The surface we are looking at belongs to the copper resistance protein CopC from Roseovarius. It is a patch of strands and flanking loops, with charged and hydrophobic side chains side by side, and a 72-residue minibinder covers it with its second and third helices.

Here is the target: MKYLFLFMALALYPLAATAHSAIQETTPLDGAVLLEAPAEIGLNFTDKLRLTAVKARHSNGETQSINLGDYKGFEAEFVFPMQPMGAGSYEVEWRGLGMDGHAMQGTFTFEVE

And here is the starting binder: SAYAEAQEAFERDLDALRARPEASDDEIRRMFVRASDRYLSAVEDLLTDEEYQEKLEANFDGLEEFMRERNQ

This is the structural model for those sequences.
Amino acid sequence: MKYLFLFMALALYPLAATAHSAIQETTPLDGAVLLEAPAEIGLNFTDKLRLTAVKARHSNGETQSINLGDYKGFEAEFVFPMQPMGAGSYEVEWRGLGMDGHAMQGTFTFEVE
Amino acid sequence: SAYAEAQEAFERDLDALRARPEASDDEIRRMFVRASDRYLSAVEDLLTDEEYQEKLEANFDGLEEFMRERNQ
Repeated sequence: MKYLFLFMALALYPLAATAHSAIQETTPLDGAVLLEAPAEIGLNFTDKLRLTAVKARHSNGETQSINLGDYKGFEAEFVFPMQPMGAGSYEVEWRGLGMDGHAMQGTFTFEVE
Repeated sequence: SAYAEAQEAFERDLDALRARPEASDDEIRRMFVRASDRYLSAVEDLLTDEEYQEKLEANFDGLEEFMRERNQ
């Protein structure tokens, strides 16, 4: 009976398990609107993968490729420094290989006012 | 050099995969990823960060190329 009430209370915890198939959560959250560009970005995946590329694009045309050298093997949680590119829209694209041998990729966005 | 030895070991691993026409695509994919993980681990301290990053990106593209050639 405790789990039934806990299950109803958990309806108030909308984790974005459905955001993108492989990804559980990003920092900033996908679609966030911020007052300042973040100094770091975070990627939390549902399952472990080897990231092969992470790239940030700004609406002003600037791009940066994120150094992945500090992460070895297969991980589920990643935090990277990012150079602020000022106010505007940011799109972060990631690519990786799952341990099952399937390629995965996705994007998330945030805006800086 | 240690880099050349790692490259040759990876090529031997890929040749072993090519010799398994009876294996399923999923099994080959898993074995490719494990072979590439051994390769990347062997070279991570031998390459600059930029060179290592290039290998990571090539690994992503290389798996699908390998599977395409296998299934022709």

All structures and binding effects here are model predictions, so experiments might show something different. We compare each trial with the baseline, the best design so far.

## Trial 1: Asp49His+Tyr52Trp

Against the baseline, Asp49His+Tyr52Trp ranks lower for predicted binding. On helix 3, His49 hydrogen-bonds to target Asn67, which aspartate only grazed, while Trp52 loses tyrosine's faint contact with target Arg50 and Lys72. So an added hydrogen bond doesn't guarantee a gain.

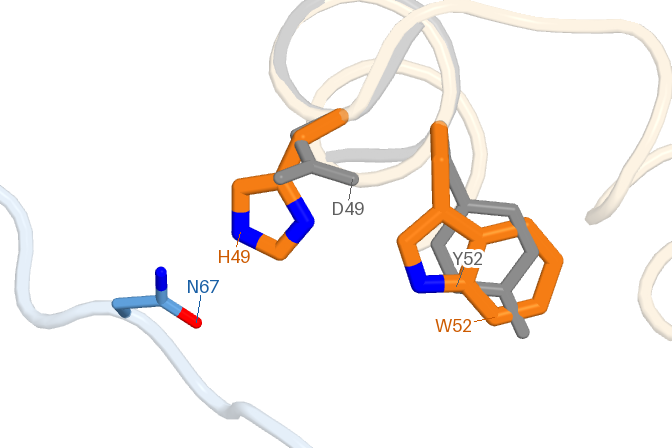
Asp49His+Tyr52Trp near target Asn67, with old side chains gray, new ones orange and target residues blue. These views use one predicted model apiece and draw its polar contacts as dashes; the text counts only contacts that most of the models share.

## Trial 2: Asp37Ile+Asn59Phe

With Asp37Ile+Asn59Phe, predicted affinity falls sharply. Asp37, on helix 2, forms a salt bridge with target Arg50, while binder Asn59 just brushes target Leu97. Isoleucine cannot keep that bridge, a plausible cause, though the variant can't be placed confidently.

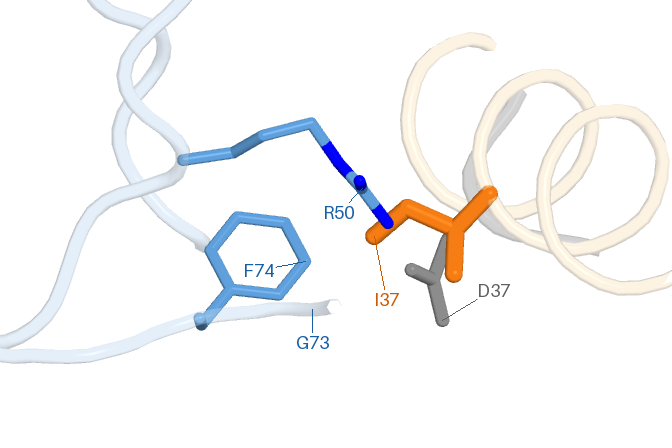
Asp37Ile overlaid on the baseline pose, by target Arg50 and Phe74.

## Trial 3: Leu56Gln+Glu57Lys

Leu56Gln+Glu57Lys is predicted to destabilize the complex. On helix 3, Leu56 rests against target Arg50, Thr52 and Leu68, and Glu57 against target Ala53. The new arrangement is uncertain; lost hydrophobic packing or the reversed charge could be responsible.

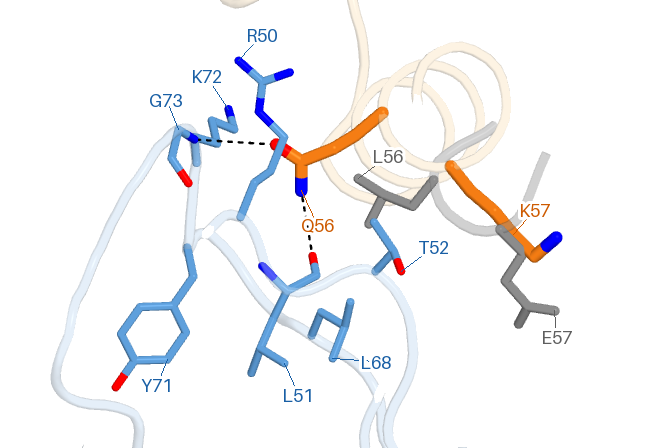
Leu56Gln+Glu57Lys with target Arg50, Thr52 and Leu68.

## Trial 4: Phe60Leu+Glu64Tyr

Phe60Leu+Glu64Tyr ranks far below the baseline for modelled binding. Binder Phe60 lies across the target's strands at Thr52, Arg95, Gly96, Leu97 and Ala103, and binder Glu64 skims that alanine. Without a reliable pose, we can't separate shrinking one side chain from enlarging the other.

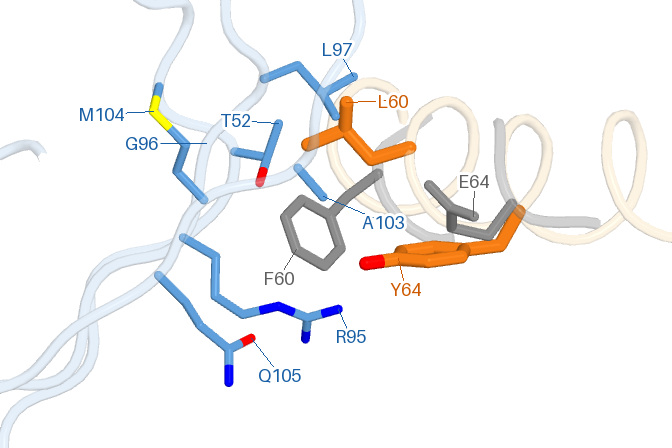
Phe60Leu+Glu64Tyr overlaid on the baseline pose, by target Arg95, Leu97 and Ala103.

## Trial 5: Gln53Val

After Gln53Val, expected affinity drops steeply. Gln53, on helix 3, hydrogen-bonds to the target's loop backbone at Ile66 and Leu68. Valine's short, nonpolar side chain can't do that, which probably explains the loss, although its placement is unresolved.

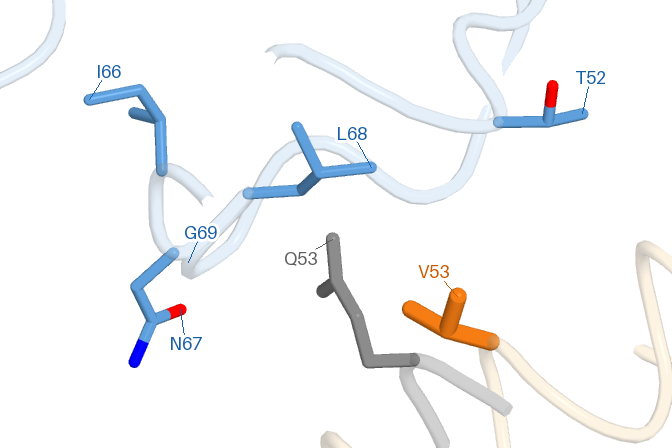
Gln53Val beside target Ile66 and Leu68.

## Trial 6: Arg30His+Leu56Lys

Arg30His+Leu56Lys weakens the modelled complex. Arg30, on helix 2, leans on target Asp100, and lysine brings charge to where binder Leu56 meets target Arg50. Repulsion is possible, but we have two substitutions and no dependable structure.

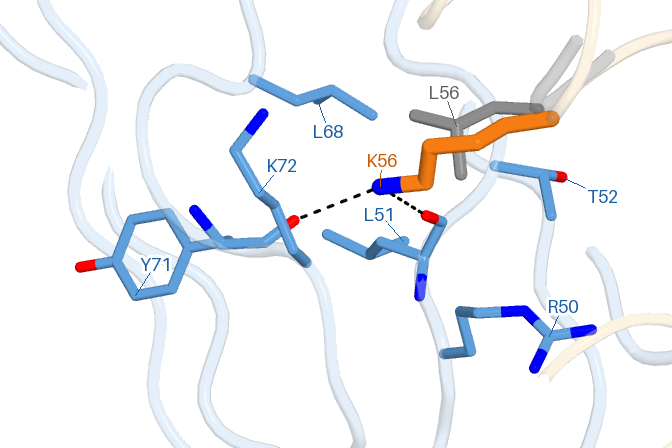
Leu56Lys with target Arg50, Thr52 and Leu68.

## Trial 7: Leu40Gly+Phe60His

Compared with the baseline, Leu40Gly+Phe60His places lower for predicted binding. Glycine removes the helix 2 side chain that lay against target Arg50, and histidine offers the target's strands a more polar ring. Either might cost packing; the geometry remains unclear.

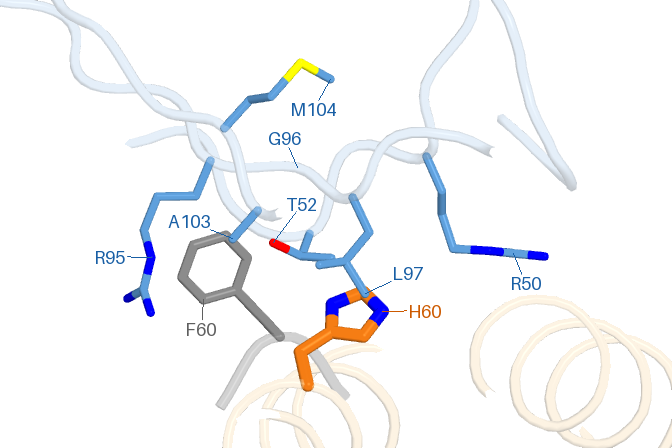
Phe60His overlaid on the baseline pose, by target Thr52, Leu97 and Ala103.

## Trial 8: Arg29Trp

Following Arg29Trp, computed affinity decreases greatly. Arg29, on helix 2, sits against target Gly101 and His102 and hydrogen-bonds to the glycine's backbone. No trustworthy pose emerges, but a rigid tryptophan presumably can't reproduce arginine's flexible, polar reach.

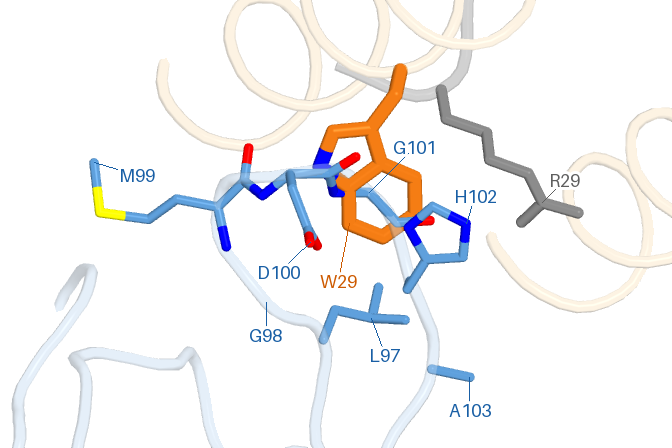
Arg29Trp overlaid on the baseline pose, by target Gly101 and His102.

## Trial 9: Gln53Tyr+Leu63Gln

Gln53Tyr+Leu63Gln is expected to make the complex less stable. It replaces the binder's loop-binding amide with a bulky ring and puts a polar group where Leu63 touched target Leu97 and Gly101. Both could hurt, though the new contacts are uncertain.

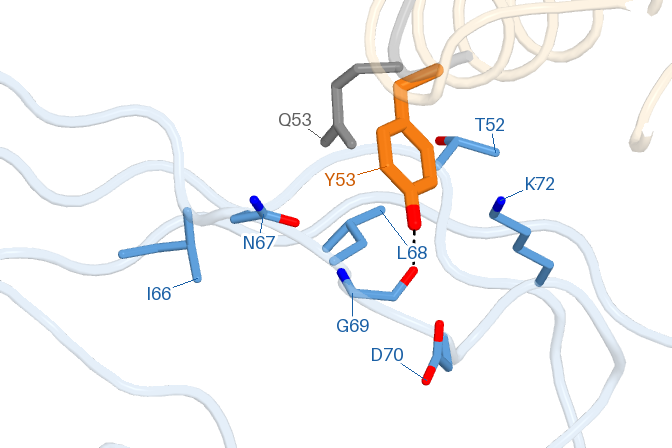
Gln53Tyr beside target Ile66, Leu68 and Gly69.

## Trial 10: Asp49Asn+Phe60Leu

Against the baseline, still our starting design, Asp49Asn+Phe60Leu ranks far higher for predicted binding. Binder Leu60 keeps phenylalanine's partners, and Asn49 grazes target Gly69 and Lys72 as well as Asn67. Binder Glu57 gains a salt bridge to target Arg95 and contact with Thr52, while binder Val33 shifts from target Gly101 to Leu97.

The helices may be seating better, but neither substitution can take the credit alone. Phe60Leu fared badly alongside Glu64Tyr, so its company evidently matters. We carry both substitutions forward.

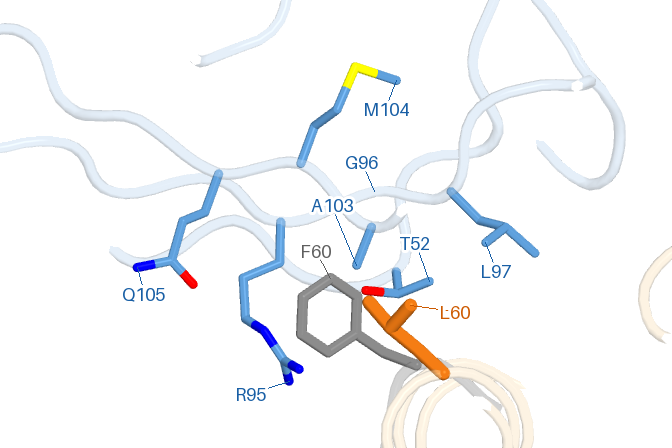
Phe60Leu with target Thr52, Arg95, Leu97 and Ala103.

## Trial 11: Asn49Gln

With Asn49Gln, predicted affinity rises above the new baseline. Where asparagine made glancing contact, glutamine hydrogen-bonds to target Lys72 and the backbone of Gly69. Its extra methylene probably brings the amide within easier reach of the loop. This becomes our baseline.

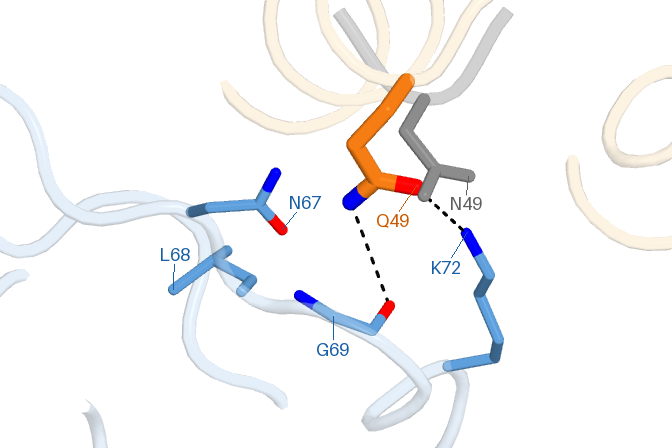
Asn49Gln beside target Gly69 and Lys72.

## Trial 12: Arg29Ser+Ser36Tyr

Arg29Ser+Ser36Tyr strongly destabilizes the predicted complex. Serine is likely too short for arginine's bond to target Gly101, and tyrosine may crowd target Arg50, which binder Ser36 hardly reached. Lacking a firm pose, we can't divide the blame.

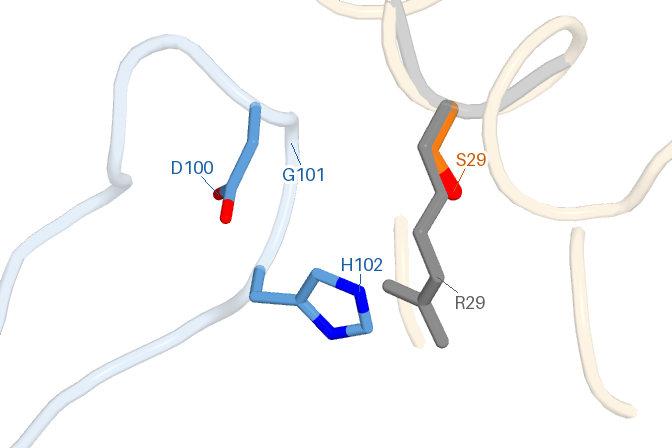
Arg29Ser overlaid on the baseline pose, by target Asp100, Gly101 and His102.

## Trial 13: Gln53His

Gln53His ranks far beneath the baseline for computed binding. Histidine still touches target Leu68, but trades the backbone bonds at Ile66 and Leu68 for one at Gly69. Binder Gln49 switches from target Lys72 to Asp70, and binder Glu57 leaves target Thr52 and Ala53. The ring seems to disturb the fit along helix 3.

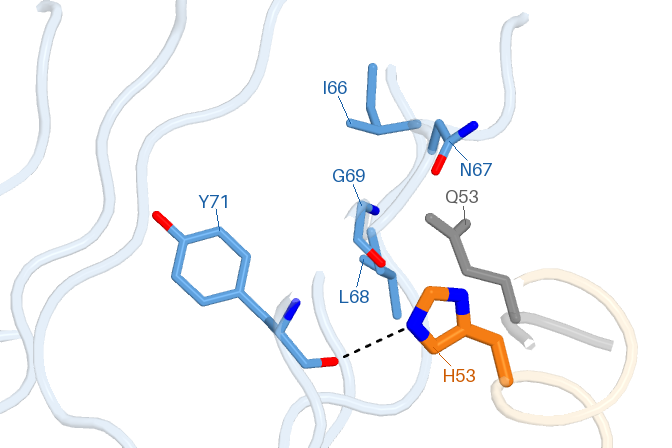
Gln53His beside target Ile66, Leu68 and Gly69.

## Trial 14: Asp13Ile

After Asp13Ile, expected affinity is roughly maintained. Neither side chain at this helix 1 position makes lasting contact with the target. A hydrogen bond appears between binder Ser36 and target Arg50 without evident benefit, and the baseline stays.

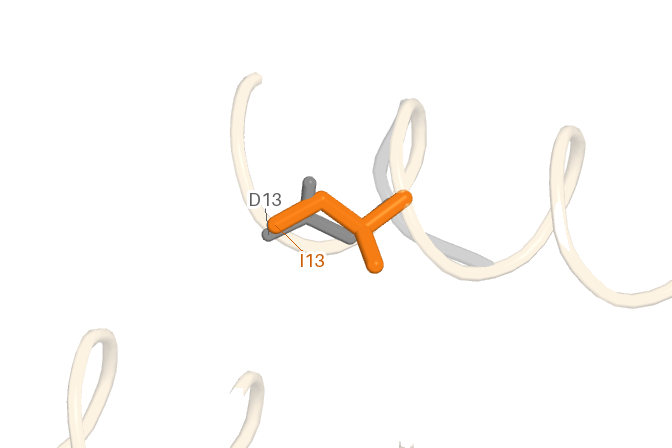
Asp13Ile, with no target residue near enough to draw.

## Trial 15: Gln49Asn+Gln53His

Gln49Asn+Gln53His greatly weakens the modelled complex. Binder Asn49 hydrogen-bonds to target Gly69, Asp70 and Lys72, but binder His53 again gives up glutamine's backbone bonds, this time for target Tyr71. Binder Glu44 gains a salt bridge to target Lys72, while binder Val33, Leu40 and Glu57 lose packing. Given its effect alone, histidine is the likelier main cause.

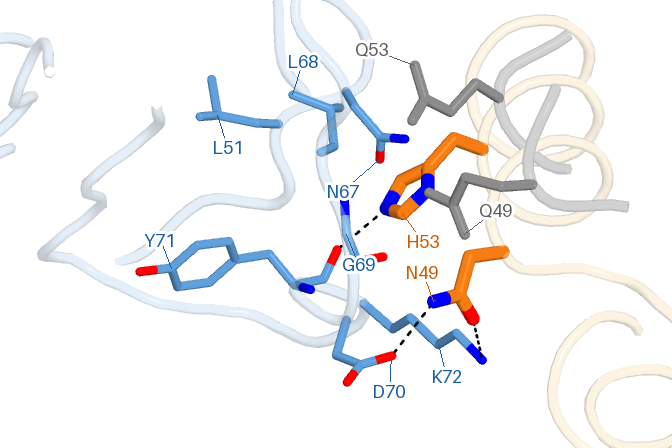
Gln49Asn+Gln53His with target Leu68, Gly69, Asp70, Tyr71 and Lys72.

## Trial 16: Asp37Lys

Against the baseline, Asp37Lys ranks far lower for predicted binding. It puts a positive charge where aspartate paired with target Arg50. The pose is doubtful, but a broken salt bridge would fit both this result and the earlier isoleucine variant.

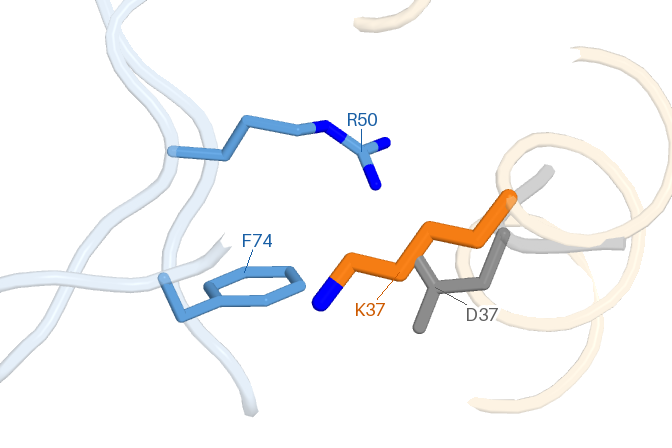
Asp37Lys overlaid on the baseline pose, by target Arg50 and Phe74.

## What this surface asks for

Our best design comes from trial 11. It differs from the start by Asp49Gln+Phe60Leu, has a confidently modelled interface, and is predicted to bind far better.

Here is its sequence: SAYAEAQEAFERDLDALRARPEASDDEIRRMFVRASDRYLSAVEDLLTQEEYQEKLEANLDGLEEFMRERNQ

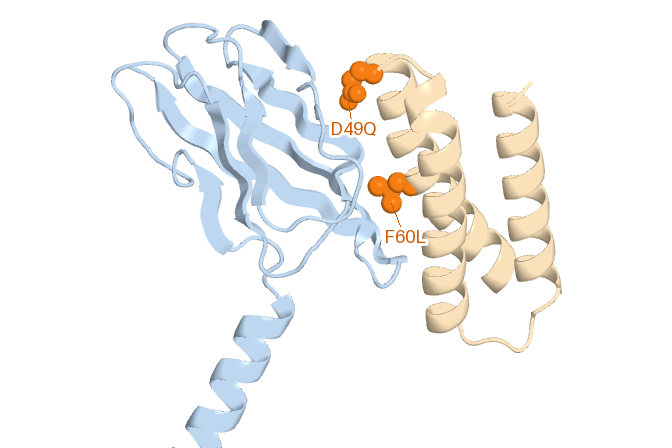
The final complex, with the target pale blue, the binder pale orange and the Asp49Gln+Phe60Leu side chains as orange spheres.

On helix 2, the predictions favor keeping Arg29 to reach the backbone of target Gly101, and the acidic Asp37 opposite target Arg50. On helix 3, they favor glutamines at 49 and 53, whose amides bond to the target's loop between Ile66 and Lys72.

Over the target's strands, they favor hydrophobic packing from binder Leu56 and Leu60, supported by Val33, Leu40 and Leu63, with binder Glu57 and Asp61 pairing with target Arg95. That advice is softer, because none of these positions was changed alone.

Above all, the predictions argue against a positive charge at binder position 37, tryptophan at 29, and valine or a ring at 53. They also suggest caution about polar replacements for the interface leucines, and about giving up an existing backbone bond to make a new one.